# Designing a minibinder for an RNA polymerase sigma factor 70 region 4 type 2 domain-containing protein

Target sequence: MSTSFTTPNGFSRKTGPSTTSGKNVAWYLLFLEHLDEFATLAWYLVADHRLVEEAIQRTMVQLDAIPFDVSMPLLAYNQARETLITQAIAGLGLGCKGSEAGAVYLPSTLGELPDLPRLAFMLKLVLRSSEIEVAKFLDVTPSKVRELVQAAIDRLSLRVPFSVLNGCYDA

Starting binder sequence: MSDFVIIRFLEMVINFYKERLEEGEEEEDDEDEEFMRTLMRIVANILERLAETNPEARELYEELARLL

Folding the sequences together gives this model.
């Protein structure tokens, strides 16, 4: 074992059609490694564990079509994360929020925000996505993202307890 | 995160493994089999820990043991 690092797997890695099955398994391994983080991320978007489960399931299906590059684990992680965000948002069925039938429980101070302002707020400020990324996730313009985030902030400011703000004056 | 989401994901992984077994002899690659064994080992380890307190995890663990 001559060198300290360099070749642990350079030769065994194949760039050709290693196999579709191998790629599918690699995505499951990635997800298991980050499952708590990914489930929490999806929960921030949908606040419903069944919707989280469904989003993860759809994510694994979607990742099946994407090559897993074992030499670039950060790329794979970002692909999985972005796909999960997309699937969680899709699972909300933004068109089915109009009735009680799809009662998505959002038991936080975010529960009464409309979906788009809430999602823009969560993606931008909690999940730290860029304005351009949020625009892509929500299929809106970047200027619309700013409007949605501001709308969410304005409504949350009226509802945030002073204990959360801690140190805000009150007089 | 709740055990519910974790257990449902592990169930999905086990079902994925079962479907691959049903495909039978179409497997070609030793790397794929090694990856699959690694995945199933990780799933089994997690289920074994959860099975101490969760009956659904225990059922999945026992099912997986029969497949392996």
């Amino acid at each position: 074992m001559s060198t300290s690092f360099t070749t642990p797997n350079g030769f065994s890695r194949k760039t050709g059609p290693s196999t579709t099955s191998g790629k599918n398994v690699a995505w499951y391994l990635l997800f298991l490694e980050h499952l708590d983080e990914f489930a929490t991320l999806a929960w921030y978007l949908v606040a419903d564990h069944r919707l989280v489960e469904e989003a993860i399931q759809r994510t694994m299906v979607q990742l099946d079509a994407i090559p897993f590059d074992v030499s670039m684990p950060l790329l794979a992680y970002n692909q999985a994360r972005e796909t999960l965000i997309t699937q969680a948002i899709a699972g909300l069925g933004l068109g089915c929020k109009g009735s009680e039938a799809g009662a998505v429980y959002l038991p936080s101070t975010l529960g009464e925000l409309p979906d788009l302002p809430r999602l823009a707020f969560m993606l931008k400020l909690v999940l730290r996505s860029s304005e351009i990324e949020v625009a892509k996730f929500l299929d809106v313009t970047p200027s619309k993202v700013r409007e949605l985030v501001q709308a969410a902030i304005d409504r949350l400011s009226l509802r945030v307890p002073f204990s959360v703000l801690n140190g805000c004056y009150d007089a | 995160m709740s055990d519910f989401v974790i257990i449902r994901f592990l169930e999905m992984v086990i079902n994925f493994y079962k479907e691959r077994l049903e495909e039978g002899e179409e497997e070609e690659d030793d790397e794929d089999e090694e990856f699959m064994r690694t995945l199933m080992r990780i799933v089994a380890n997690i289920l074994e820990r959860l099975a101490e307190t969760n009956p659904e995890a225990r059922e999945l663990y026992e099912e997986l043991a029969r497949l392996l």

All structures and binding changes described here were computed, not observed in experiments.

## V to F at position 13, R to L at 20, D to L at 32

Consider these three swaps, which were predicted to worsen binding relative to the starting design, our first reference. Binder V13 had rested against target Y28, R20 had grazed target S21 and V25, and D32 had hydrogen-bonded to the backbone of target G22. Leucine's side chain cannot make that bond, but the variant could not be placed reliably, so the cause stayed open.

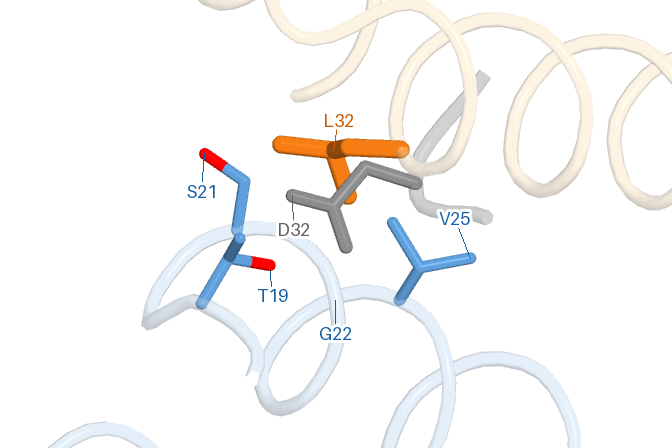
D to L at position 32, overlaid on the reference pose near target S21 and G22, with the old side chain gray, the new one orange and target residues blue. Only one of the repeated predictions is pictured each time, with dashes for its possible hydrogen bonds; the description keeps to bonds found in a majority of the models.

## R to E at position 8, F to T at 16, D to L at 32

This variant was modelled to engage the target less strongly than the reference did, and its placement was uncertain. Binder R8 had lain against target E53, where a glutamate would face a like charge. Threonine also offered much less surface than F16 had presented to target N24, V25 and Y28.

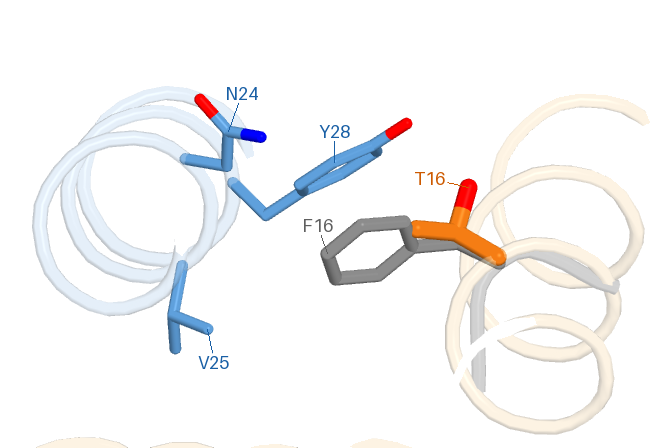
F to T at position 16, overlaid on the reference pose near target N24, V25 and Y28.

## F to E at position 9, D to L at 32

All told, this pair gave weaker predicted binding, with no dependable pose. Binder F9 had occupied a hydrophobic pocket lined by target Y28, F31, L32, L35, I56 and M60. Burying a carboxylate there would probably be costly, although the accompanying swap at 32 prevented a clean test.

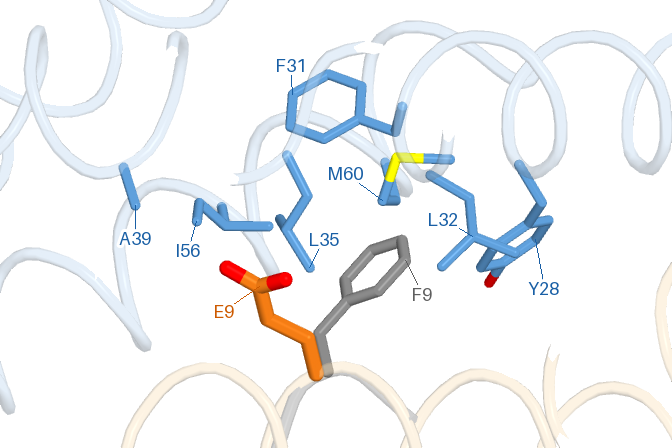
F to E at position 9, overlaid on the reference pose among target Y28, F31, L32, L35, I56 and M60.

## M to W at position 1, V to W at 13, F to P at 16

Compared with the reference, this binder showed a loss of predicted affinity and no settled position. Binder M1 had touched target D36 and A39, while V13 and F16 had shared target Y28. The tryptophans may have crowded the interface, and proline, which lacks a backbone NH, may have disrupted the binder's first helix.

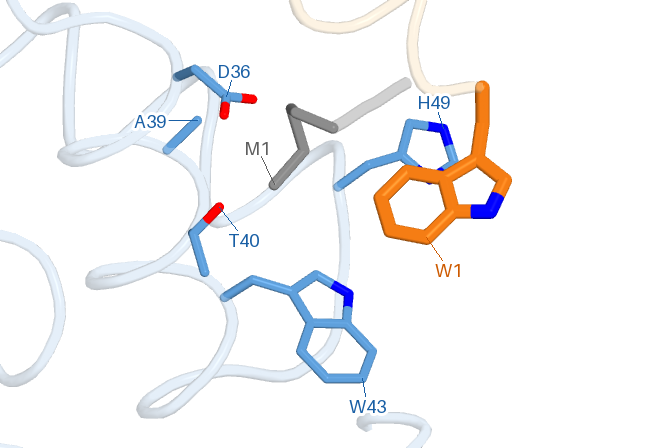
M to W at position 1, overlaid on the reference pose near target D36, A39 and W43.

## I to R at position 6, R to K at 8

These swaps were expected to improve binding greatly. Binder I6 had made a hydrophobic contact with target L35, whereas R6 formed a salt bridge with the neighboring target D36. K8 kept both the positive charge and the contact with target E53, and binder L39 lost its contact with target L32. The new charge pair was the likeliest source of the gain, though neither swap was tested alone. This variant became the reference.

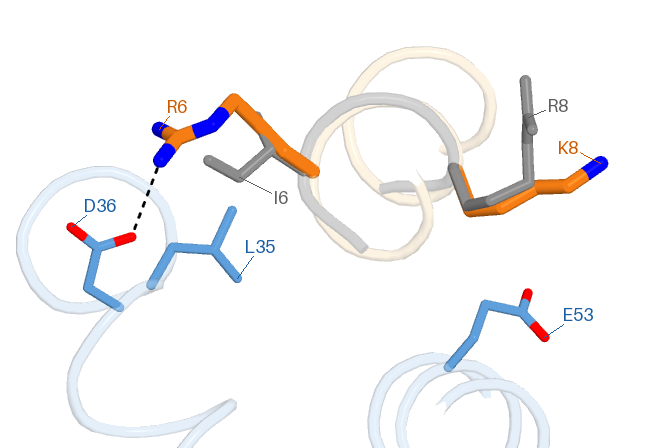
I to R at position 6 and R to K at 8, with target L35, D36 and E53.

## M to S at position 1, F to L at 16

This pair left the binder far weaker in the prediction. Both side chains became smaller, putting at risk the contacts of binder M1 with target D36 and A39, and of F16 around target Y28. Without a trustworthy pose, the loss could not be traced to either.

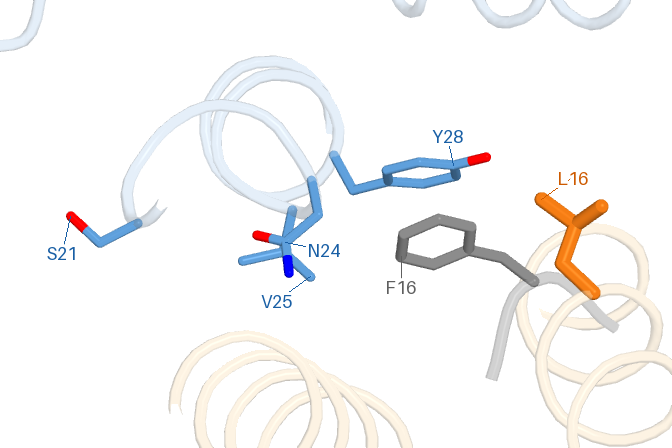
F to L at position 16, with target N24, V25 and Y28.

## V to G at position 5, D to T at 32

Consider next these two swaps, which sharply worsened computed binding and left the placement unresolved. Binder V5 had sat against target V52, while D32 only brushed target S21 and G22 in this reference. Glycine removes a hydrophobic side chain and loosens helices, making position 5 the more plausible culprit.

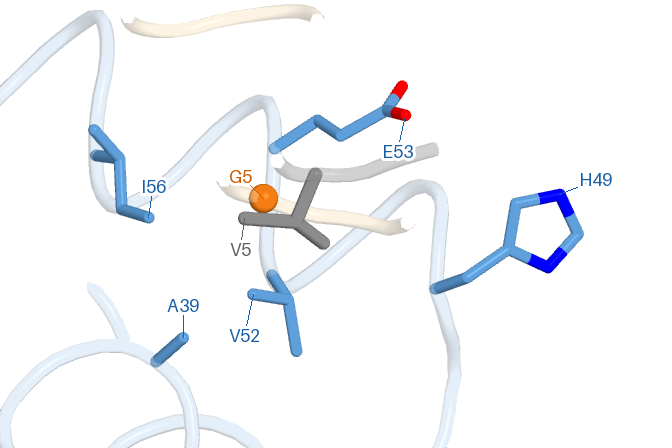
V to G at position 5, with target A39, V52 and I56.

## F to H at position 9, V to I at 13, F to G at 16

This variant was predicted to engage the target far less strongly than the reference did, with no reliable pose. Histidine kept a ring at position 9, but a smaller, more polar one that probably suited the pocket less well. The other swaps altered the binder's cover over target Y28, adding a little bulk at 13 and removing the side chain at 16.

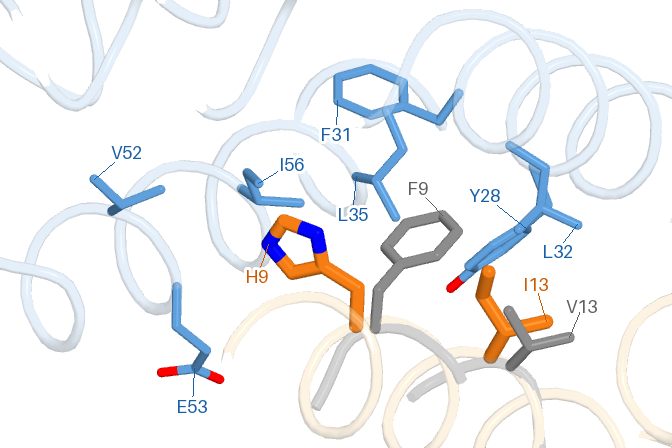
F to H at position 9 and V to I at 13, overlaid on the reference pose near target Y28, F31 and L35.

## K to E at position 8, E to K at 25

All told, the variant with both charges reversed bound far more weakly in the model and could not be placed with confidence. Binder E25, in a loop, had made no lasting target contact, whereas K8 had adjoined target E53. As with the earlier glutamate at 8, repulsion was a reasonable inference.

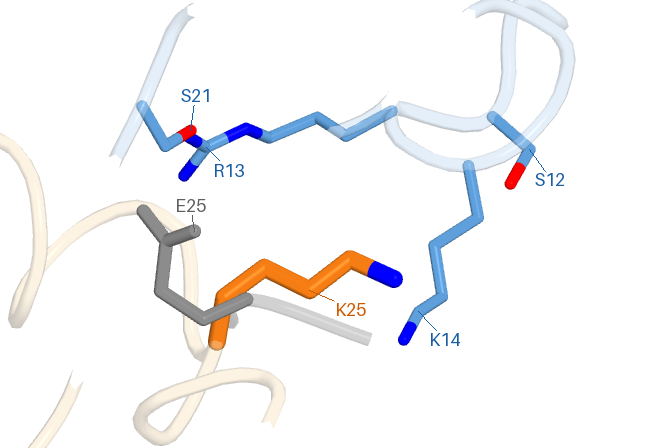
E to K at position 25, with target S12, R13, K14 and S21.

## F to R at position 4, V to S at 5, D to K at 29

Against the reference, this binder showed a large loss of predicted affinity. Binder F4 had leaned on target H49, R50 and E53. R4 hydrogen-bonded to H49 and formed a salt bridge with E53, but S5 only skimmed target V52, and binder M12 lost target Y28. Position 29 made no steady contact before or after. The new polar bonds apparently could not repay the lost hydrophobic packing.

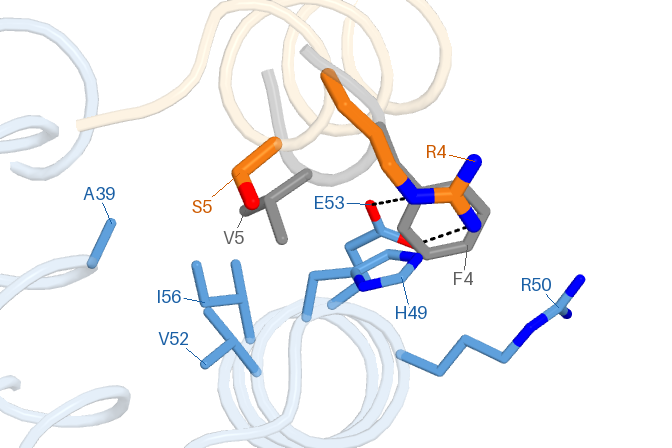
F to R at position 4 and V to S at 5, with target H49, V52 and E53.

## F to S at position 16, R to T at 20

These swaps were expected to weaken binding greatly. Binder S16 scarcely reached target Y28, and T20 lacked even the light contacts of R20. Elsewhere, binder F4 lost target E53 and M12 lost target Y28. A new hydrogen bond from binder E28 to target S18 seemed insufficient to offset the thinner packing.

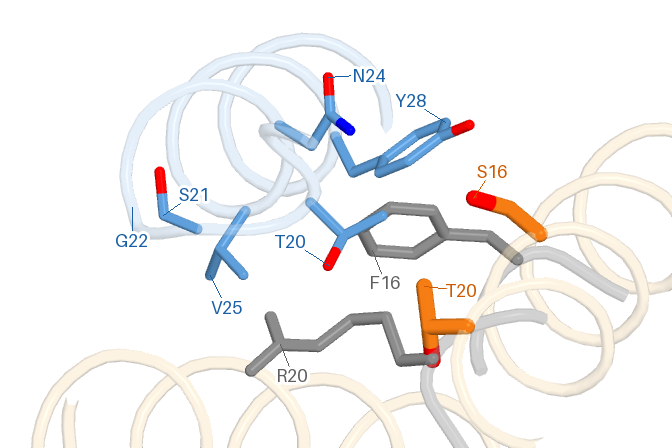
F to S at position 16 and R to T at 20, with target S21, V25 and Y28.

## F to H at position 4, F to L at 16

Replacing these two phenylalanines left a weaker predicted binder. Binder H4 hydrogen-bonded to target E53 but gave up the packing around target H49 and R50. L16 kept target Y28 while losing N24 and V25, and binder I46 gained target L32. Again, a polar bond at position 4 came with an overall loss, though position 16 may have contributed.

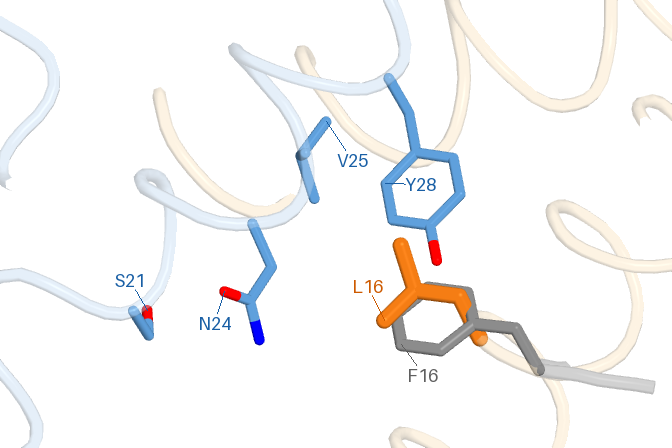
F to L at position 16, with target S21, N24, V25 and Y28.

## F to M at position 16, R to I at 20, F to A at 35

Consider this trio, which improved predicted binding. Binder M16 retained only target Y28, I20 made no steady contact, and A35 still met target V25, as F35 had. The contacts did not explain the gain, but it showed that position 16 need not be aromatic. This variant became the reference.

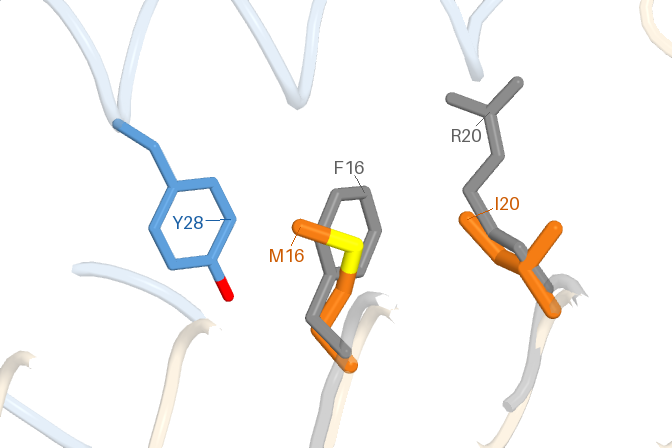
F to M at position 16 and R to I at 20, with target Y28 and the old binder overlaid on the new pose.

## M to S at position 1, I to K at 42, A to G at 51

This variant was computed to engage the target more strongly than the reference did. Binder I42 had only grazed target L29 and L32, whereas K42 settled against both, presumably through the hydrocarbon part of its long side chain. Binder I46 also gained target L32. S1 traded target D36 and A39 for a faint touch of H49, and position 51 stayed off the interface. Serine at 1 had also appeared in a weaker variant, so its own effect was unclear. All three swaps were carried forward.

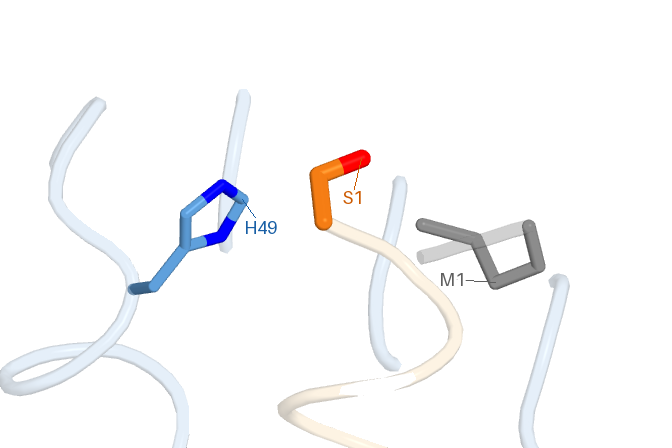
M to S at position 1, with target H49 and the old binder overlaid on the new pose.

## L to N at position 10, L to Q at 39

All told, this variant was predicted to bind far more weakly, and its pose was uncertain. Binder L39, on the second helix, had covered target V25, Y28 and L29, while L10 had lightly touched target L32. Polar amides probably suited this greasy surface poorly and may also have destabilized the binder's own core.

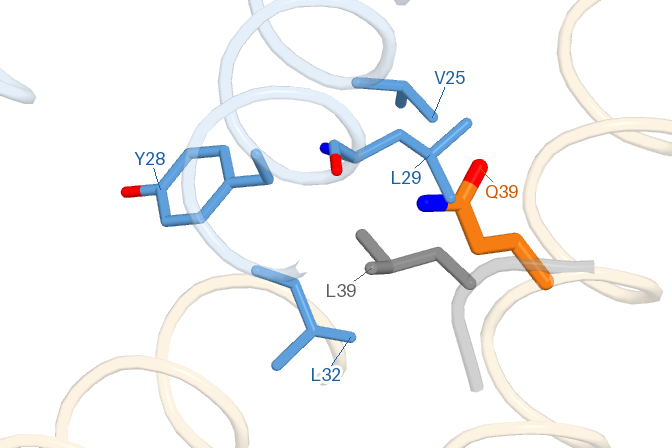
L to Q at position 39, overlaid on the reference pose near target V25, Y28 and L29.

## S to A at position 2, I to R at 46

Relative to the reference, this binder showed a gain in predicted affinity. Binder R46 exchanged the isoleucine's contact with target L32 for a salt bridge to target D36. A2 met target A39, where S2 had made no steady contact. The pose shifted, bringing binder F4 onto target V52 and V5 onto target W43 and I56, while A35 left target V25. Both charge pairing and closer packing may have helped, and this variant became the reference.

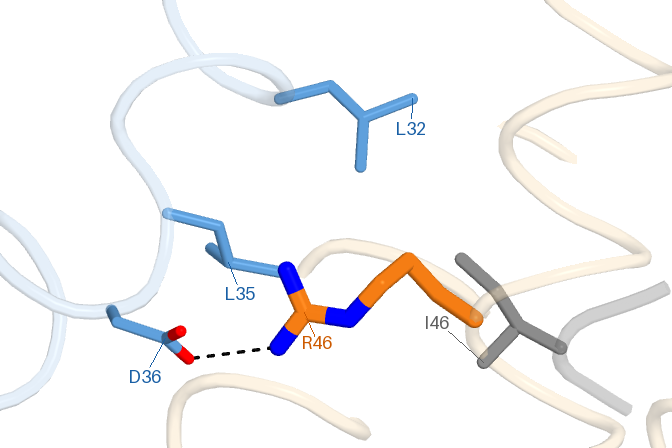
I to R at position 46, with target L32, L35 and D36.

## F to W at position 9, M to F at 12, M to V at 16

These swaps were expected to leave binding about as it was. Binder W9 touched the same pocket residues as F9. F12 kept target Q57 and M60 and exchanged I56 for Y28, which V16 now hardly reached. The pose shifted, and binder A35 regained target V25. The pocket seemed to tolerate a larger ring, with gains and losses perhaps cancelling, and the reference was kept.

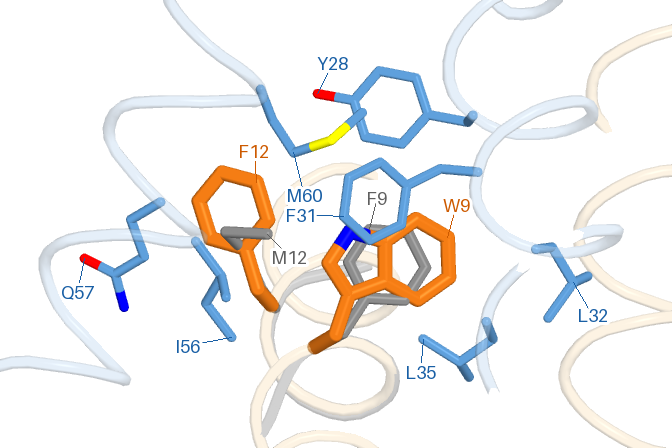
F to W at position 9 and M to F at 12, with target Y28, F31, I56, Q57 and M60.

## F to W at position 4, K to L at 8

This pair left the binder weaker by prediction. Binder W4 added target W43 to the contacts with H49 and V52, and L8 still touched target E53 but without a complementary charge. Although binder A35 regained target V25, both V5 and F9 lost target I56, and M12 lost target M60. The larger ring may have pried the first helix away, or the missing charge may have mattered.

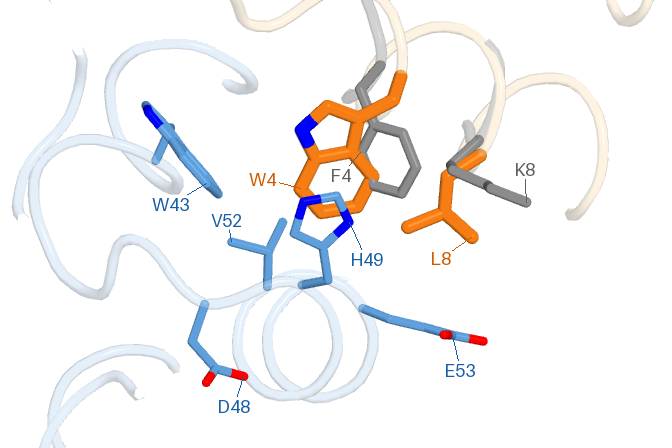
F to W at position 4 and K to L at 8, with target W43, H49, V52 and E53.

## What this target wants from a binder

The best design was the one that introduced A2 and R46, and it also carried S1, R6, K8, M16, I20, A35, K42 and G51. It had a confidently modelled interface and was predicted to bind far better than the start.

Final binder sequence: SADFVRIKFLEMVINMYKEILEEGEEEEDDEDEEAMRTLMRKVANRLERLGETNPEARELYEELARLL

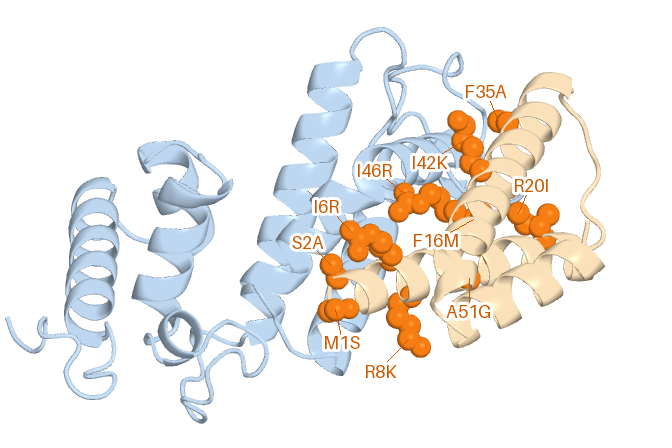
The final complex, with the target pale blue, the binder pale orange and side chains that differ from the start as orange spheres.

Because swaps always came in groups, the preferences at single positions remained inferences. The predictions favored a hydrophobic center, with a large aromatic residue at binder position 9 filling the pocket of target Y28, F31, L32, L35, I56 and M60. Around it, they favored binder F4 and V5 near target V52, M12 against target M60, V13 and M16 over target Y28, and L39 across target V25, Y28 and L29.

At the rim, they favored long, positive side chains: binder R6 and R46 paired with target D36, K8 beside target E53, and K42 lying along target L29 and L32.

They disfavored variants with glutamate or leucine at binder position 8, polar residues at 4, 5, 9, 10 or 39, bulky aromatics at 13, and glycine or proline within the first helix. New polar bonds were favored where the hydrophobic center stayed intact.